The target is small ribosomal subunit protein uS17 from a Deltaproteobacteria bacterium. Its binding site spans strands and adjoining loops, where hydrophobic side chains lie among many lysines.

Target sequence: MTDVQIEKRGHRRELMGVVIRNTMQKTVVVEVVRRVMHPEYKKYINVKKKYLVHDEKETAKTGDTISMIESRPISKLKKWRLKEVIKKGEVQ

The starting design is an 88-residue minibinder with two helices: HHYEELAANAERQAIIAEFRAEMAENREEIAELQAILRRLKRAKRRVGPSDREAQRIIQEYIAEAEIEIDMNREEIDDLEDYIEALQQ

Modelled complex:
Amino acid sequence: MTDVQIEKRGHRRELMGVVIRNTMQKTVVVEVVRRVMHPEYKKYINVKKKYLVHDEKETAKTGDTISMIESRPISKLKKWRLKEVIKKGEVQ
Amino acid sequence: HHYEELAANAERQAIIAEFRAEMAENREEIAELQAILRRLKRAKRRVGPSDREAQRIIQEYIAEAEIEIDMNREEIDDLEDYIEALQQ
Repeated sequence: MTDVQIEKRGHRRELMGVVIRNTMQKTVVVEVVRRVMHPEYKKYINVKKKYLVHDEKETAKTGDTISMIESRPISKLKKWRLKEVIKKGEVQ
Repeated sequence: HHYEELAANAERQAIIAEFRAEMAENREEIAELQAILRRLKRAKRRVGPSDREAQRIIQEYIAEAEIEIDMNREEIDDLEDYIEALQQ
């Protein structure tokens, strides 16, 4: 008897991905990977999607694993903002 | 017997339909971004050439919109590749 999910993130989505570019001011490009199973071969296909993510404090670097949250418009064009750097990349 | 093949084919077609729905969402986003881009270019023309800060700020938004359009087009291409892989 657990009711904890009731008022959950139906209002805001949260995703996790890897920063693949950070060449724009206060903006990073993040790639999110999900798995889809091929029903006949029973193998997984990695499905990737890229997002523009607002990084106000410019804390994320290429290679970092980050979490991001859907936000109401910080910019009319950017629908996602950085929530947390989860794991720093080792590419240096 | 072909019952297992029919079920697997139905599931495969459902996954393909979901990918095609995602592609349709990308096309809608591109259309929205293109409308935003048109408004930004109009706004840039209304700003006097001597207001360099406003010109630069609007140009940054234009560049961002163009990048988002390109990212949506890349995703459509990727989804087409995923569908092709499922149809082998």

All structures and binding outcomes here come from computational prediction, and none has been measured. Each round mutates the incumbent, the best binder so far.

## Round 1

What does Glu60Asp do in helix 2?

Predicted binding is essentially unchanged, and the incumbent stays. Glu60 only grazes target Gln25, and the shorter aspartate has no lasting contact, so there seems little to lose.

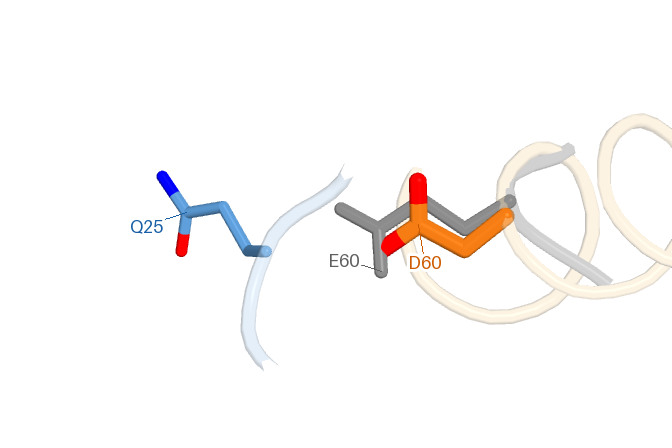
Glu60Asp near target Gln25, with the old side chain gray, the new one orange and the target residue blue. The close-ups each come from a single predicted structure, whose polar contacts are dashed; only those that persist from model to model count as bonds in the text.

## Round 2

How does Arg12Glu/Tyr82Phe fare?

It is predicted to impair binding severely. In helix 1, Arg12 lies against target Pro39 and pairs with target Glu40. In helix 2, Tyr82 rests on target Ile45 and Val47 and hydrogen-bonds to the target backbone at Asn46 and Lys48. The mutant cannot be placed reliably; charge repulsion, the missing hydroxyl or both could be responsible.

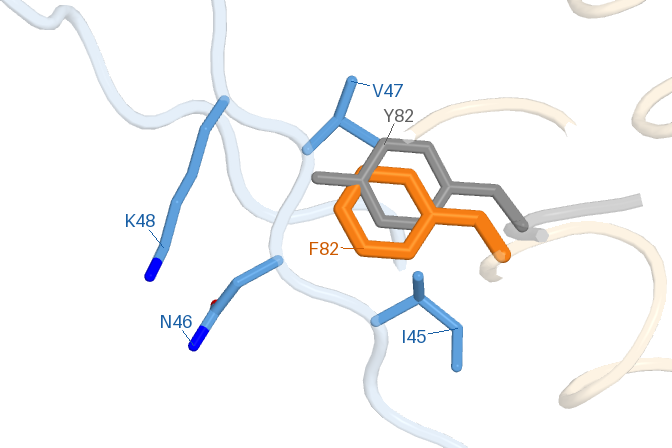
Tyr82Phe beside target Ile45, Asn46, Val47 and Lys48.

## Round 3

Does Glu32Met/Leu86Ala help or hurt?

The pair is expected to hurt badly. Glu32 in helix 1 merely brushes target Lys79, whereas Leu86 in helix 2 sits against target His38 and Ile45. No dependable complex emerges. Alanine may be too small for that patch, though neither mutation is tested alone.

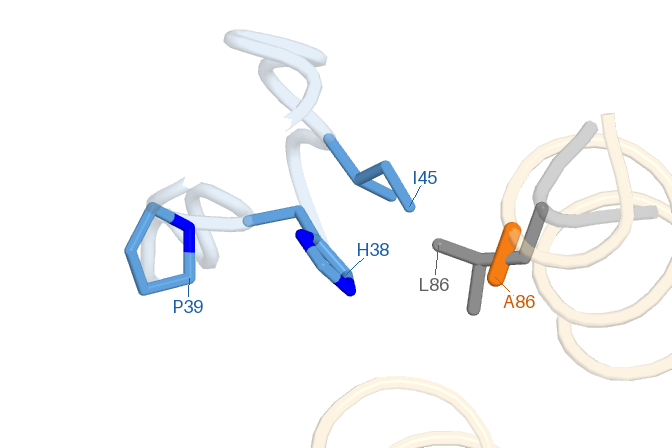
Leu86Ala with target His38, Pro39 and Ile45.

## Round 4

What follows from Gln34Arg/Met71Val?

Predicted binding is reduced. Gln34 in helix 1 has no regular target partner, while Met71 in helix 2 lies across target Lys50, Tyr51 and Leu52. The mutant's placement is uncertain, but short, branched valine plausibly lacks methionine's reach and suits a helix less well.

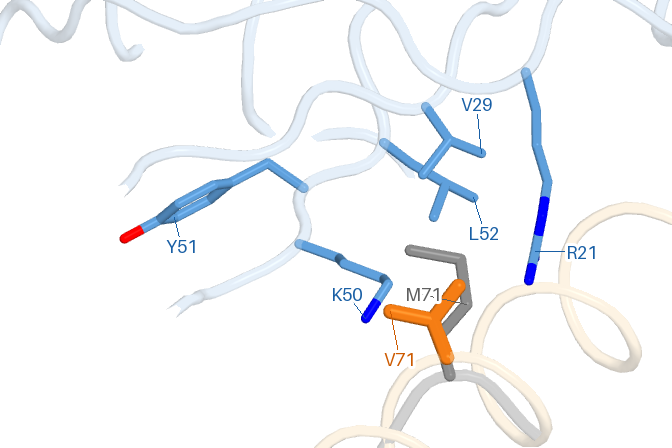
Met71Val with target Lys50, Tyr51 and Leu52.

## Round 5

What happens with Asn9Ala in helix 1?

It is predicted to improve binding and becomes the incumbent. Both side chains only skim target Glu40, so direct contact explains little. Elsewhere, binder Arg12 gains packing against target Glu40, and binder Glu64 against target Leu52. Alanine's preference for helices may steady the binder.

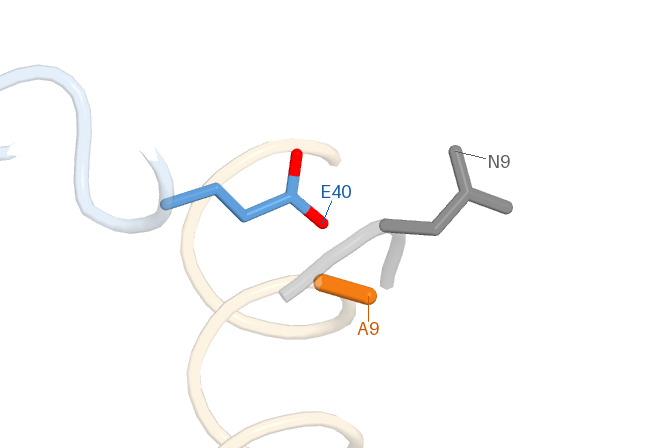
Asn9Ala near target Glu40.

## Round 6

How does Glu11Gln/Glu64Arg compare with the incumbent?

It comes out ahead in the prediction, and both mutations are kept. Position 11 in helix 1 touches target Pro39 either way. In helix 2, Glu64 contacts target Leu52, Leu77 and Lys78, forming a salt bridge with the lysine. Arg64 instead meets target Met24 and hydrogen-bonds to target Thr27. Arginine's reach and hydrogen-bond donors may suit this spot, although Gln11 could contribute.

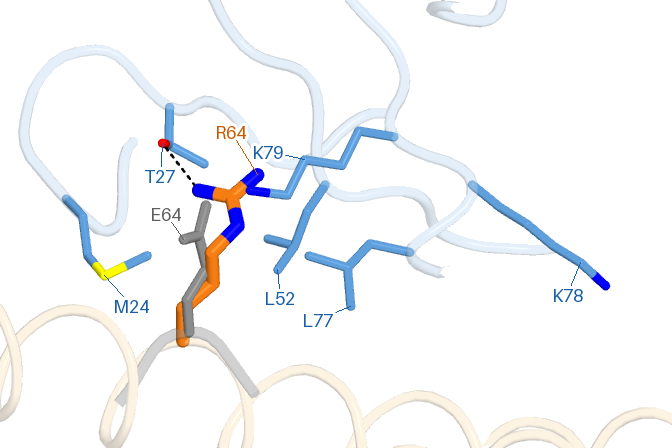
Glu64Arg among target Met24, Thr27, Leu52, Leu77 and Lys78.

## Round 7

What is the effect of Glu74Ser/Leu86Asn?

It is predicted to diminish binding sharply, leaving no trustworthy arrangement of the complex. In the incumbent's helix 2, Glu74 forms a salt bridge with target Lys50, and Leu86 covers target His38 and Ile45. Serine lacks the charge and asparagine the hydrophobic surface, and either loss might matter.

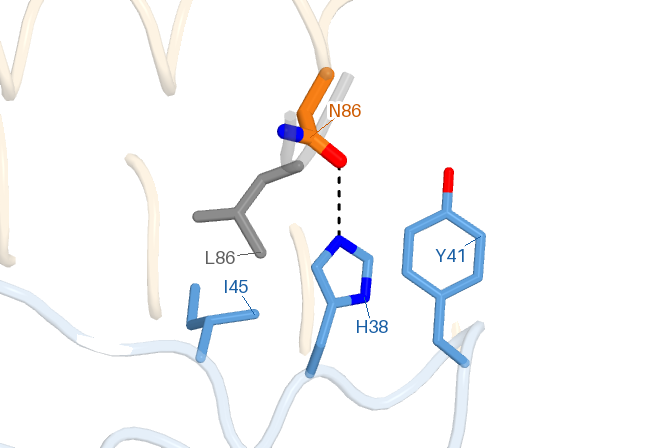
Leu86Asn with target His38, Tyr41 and Ile45.

## Round 8

Where does Gln11Tyr/Leu86Tyr land?

It comes out far behind in the prediction. Tyr11 still meets target Pro39, and Tyr86 target His38 and Ile45, but position 86 loses its backbone hydrogen bond to that histidine. Although binder Met71 gains target Val29, binder Ala8 and Arg12 lose packing on the target's Pro39–Glu40 loop. A bulky ring at position 11 may displace these neighbors.

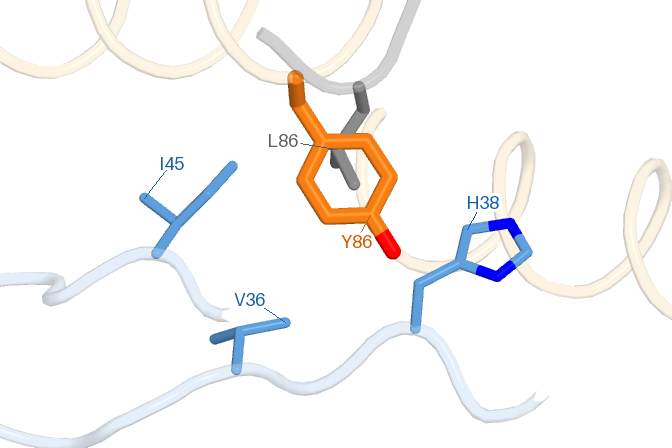
Leu86Tyr with target Val36, His38 and Ile45.

## Round 9

What does Gln11Phe/Ile15Pro do in helix 1?

Predicted binding is greatly reduced. Phe11 keeps the contact with target Pro39, but where Ile15 spans target Val36 and Pro39, proline reaches only the valine. Binder Ala8 and Arg12 again lose packing on the target loop. Proline probably distorts the helix, and the aromatic ring may add crowding.

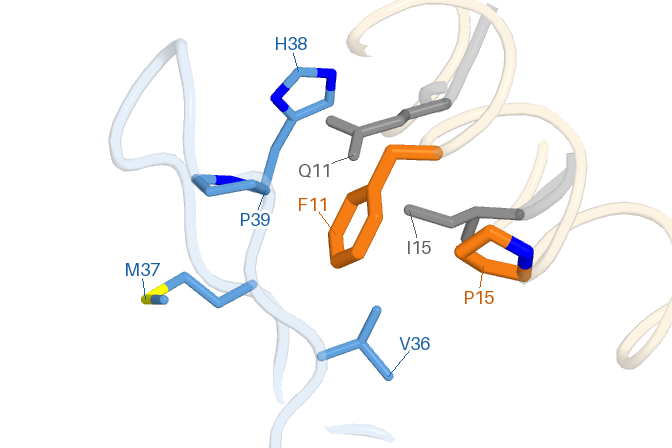
Gln11Phe/Ile15Pro beside target Val36, Met37, His38 and Pro39.

## Round 10

Is Ala9Glu/Arg64Glu a gain or a loss?

It is expected to hurt. Unlike alanine, Glu9 puts a negative charge near target Glu40, against which binder Ala8 and Arg12 no longer pack. Glu64 retains target Met24 and restores the salt bridge to target Lys78, but forfeits the hydrogen bond to target Thr27. Repulsion and the lost bond are both plausible causes.

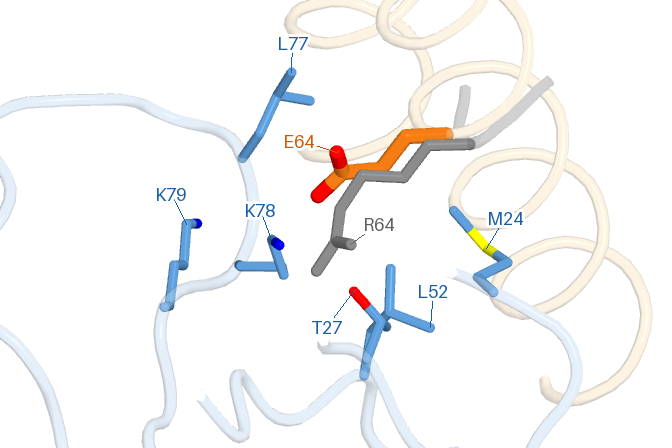
Arg64Glu with target Met24, Thr27 and Lys78.

## Round 11

How does the design respond to Gln13Glu/Glu68Leu?

The pair is predicted to boost binding and is carried forward. Position 13 in helix 1 makes no consistent target contact in either form. In helix 2, Glu68 scarcely reaches target Leu52 and Leu77, whereas Leu68 nestles against both, and binder Arg64 also gains target Leu52. Matching a hydrophobic patch with a hydrophobic side chain is the likeliest explanation, though it is not isolated.

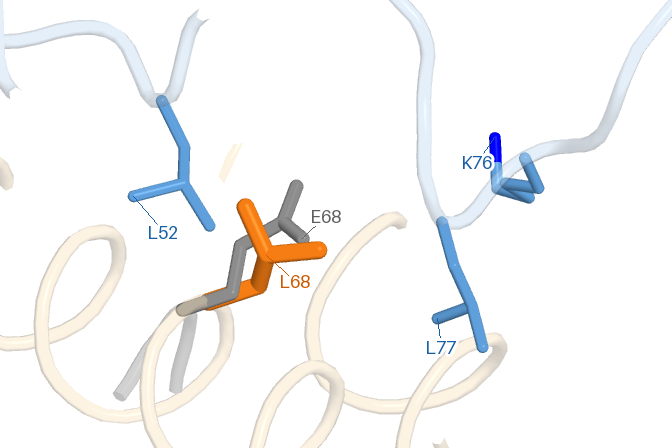
Glu68Leu with target Leu52, Lys76 and Leu77.

## Round 12

What comes of Glu74His/Leu86Phe?

Predicted binding is about the same, so the incumbent remains. His74 gives up the salt bridge to target Lys50. Phe86 preserves leucine's contacts and adds target Val36 and Met37, while binder Tyr82 loses its hydrogen bond to the backbone of target Asn46. Gains and losses may cancel.

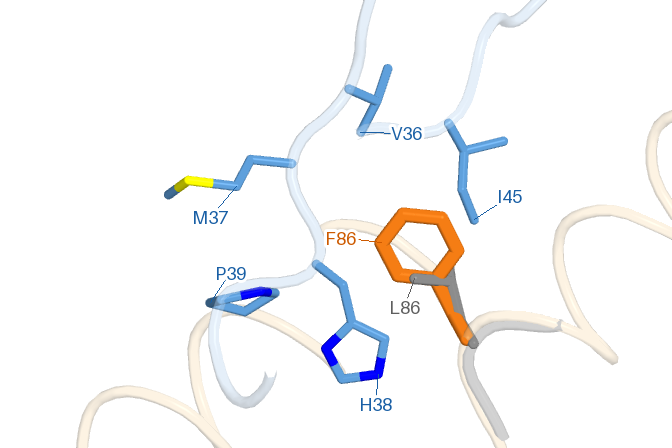
Leu86Phe with target Val36, Met37, His38 and Ile45.

## Round 13

How does Phe19Tyr/Glu75Asn turn out?

It is predicted to impair binding heavily. Phe19 in helix 1 presses on target Val47, but Tyr19 only brushes target Val36 and Val47. In helix 2, Asn75 keeps target Lys49 and adds a hydrogen bond to the backbone of target Lys50. Binder Ile15, Arg64 and Tyr82 lose target Val36, Met24 and Ile45, respectively. A hydroxyl facing valines may unsettle the fit, though Asn75 could share the blame.

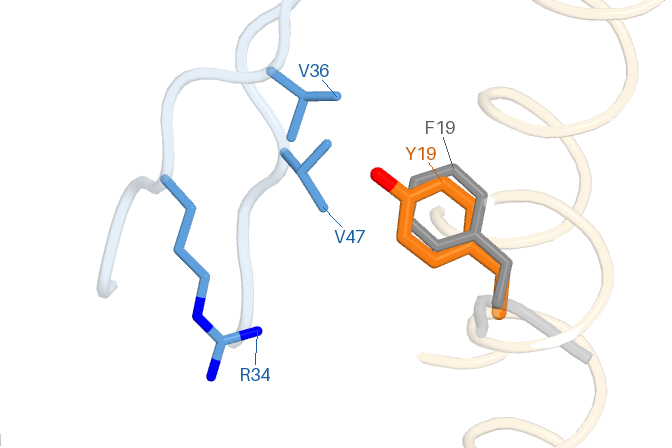
Phe19Tyr with target Arg34, Val36 and Val47.

## Round 14

What does Leu86Gln do by itself?

It comes out behind in the prediction. Gln86 still packs against target His38 and keeps its backbone hydrogen bond there, but loses target Ile45. Binder Phe19 gains target Val36, while binder Tyr82 loses its bond to target Asn46. This single mutation suggests that position 86 prefers a nonpolar side chain.

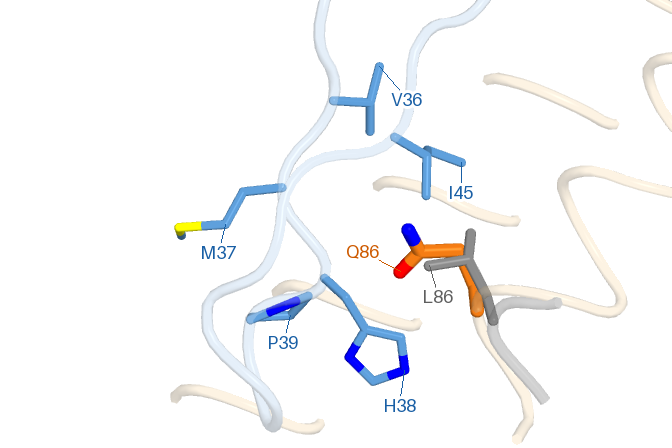
Leu86Gln with target Val36, His38 and Ile45.

## Round 15

What is the result of Ala63Thr/Ala85Ile in helix 2?

Predicted binding is roughly unchanged, and neither mutation is kept. Ala63 and Ala85 lightly touch target Met24 and His38, respectively. Thr63 settles against that methionine and Ile85 against target Ile45, but binder Arg64 loses a hydrogen bond to the backbone of target Leu77, perhaps offsetting the extra packing.

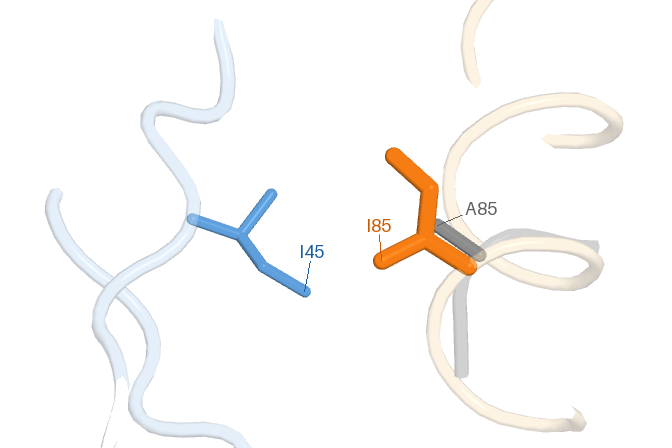
Ala85Ile beside target Ile45.

## Round 16

How does Ile15Phe/Ala65Met perform?

It is expected to hurt greatly. Phe15 contacts target Val36 and Pro39 as isoleucine does, while Met65 in helix 2 loses alanine's faint touch on target Leu77. Binder Glu18 gains a salt bridge to target Arg34, but binder Ile36, Tyr61 and Arg64 lose target Lys76, Leu77 and Met24, respectively. The larger side chains may shift the whole binder.

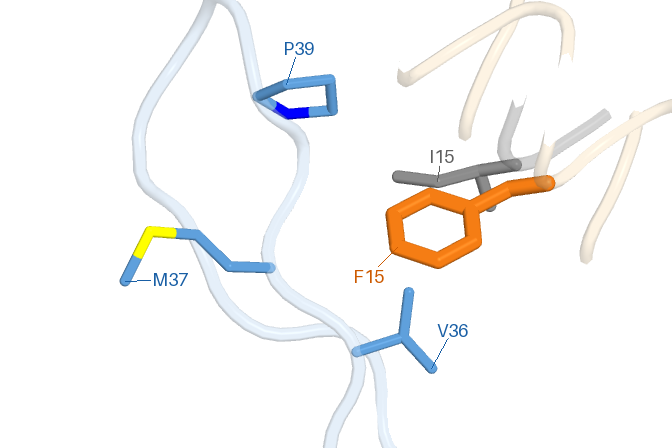
Ile15Phe with target Val36, Met37 and Pro39.

## The best design and its lessons

The overall best comes from round 11 and carries Asn9Ala/Glu11Gln/Gln13Glu/Glu64Arg/Glu68Leu. Its predicted binding is greatly improved over the start, and its interface is modelled with confidence.

Final sequence: HHYEELAAAAQREAIIAEFRAEMAENREEIAELQAILRRLKRAKRRVGPSDREAQRIIQEYIARAEILIDMNREEIDDLEDYIEALQQ

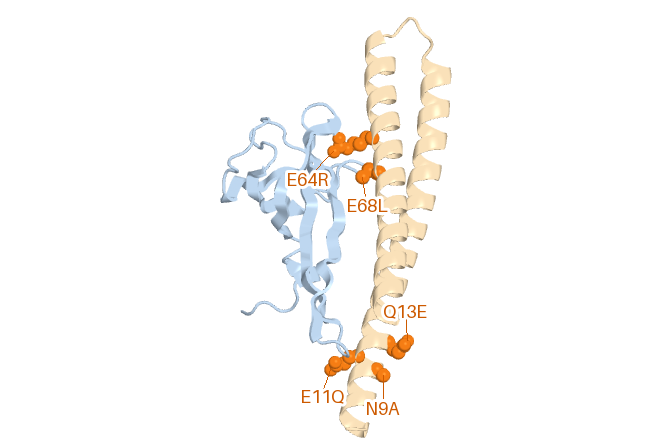
The whole final complex, with the target pale blue, the binder pale orange and side chains that differ from the start as orange spheres.

The predictions favor a hydrophobic binder face supported by well-placed polar groups. On helix 2, that means Leu68 against target Leu52 and Leu77, a long Met71 across target Lys50 to Leu52, and Arg64 supplying both packing and hydrogen bonds. Farther along, binder Tyr82 bonds to the target backbone, and position 86 favors leucine, or perhaps phenylalanine, against target His38 and Ile45.

On helix 1, they favor a small Ala9, a positive Arg12 beside target Glu40, and nonpolar Ile15 and Phe19 over target Val36 and Val47. Binder glutamates 22, 29, 32 and 74 complement the target's positive charges.

The predictions argue against small or polar residues at binder position 86. More tentatively, because these mutations come only in pairs, they disfavor negative charge at 9 or 12, aromatic rings at 11, proline or phenylalanine at 15, valine at 71, and adding a hydroxyl at 19 or removing the one at 82.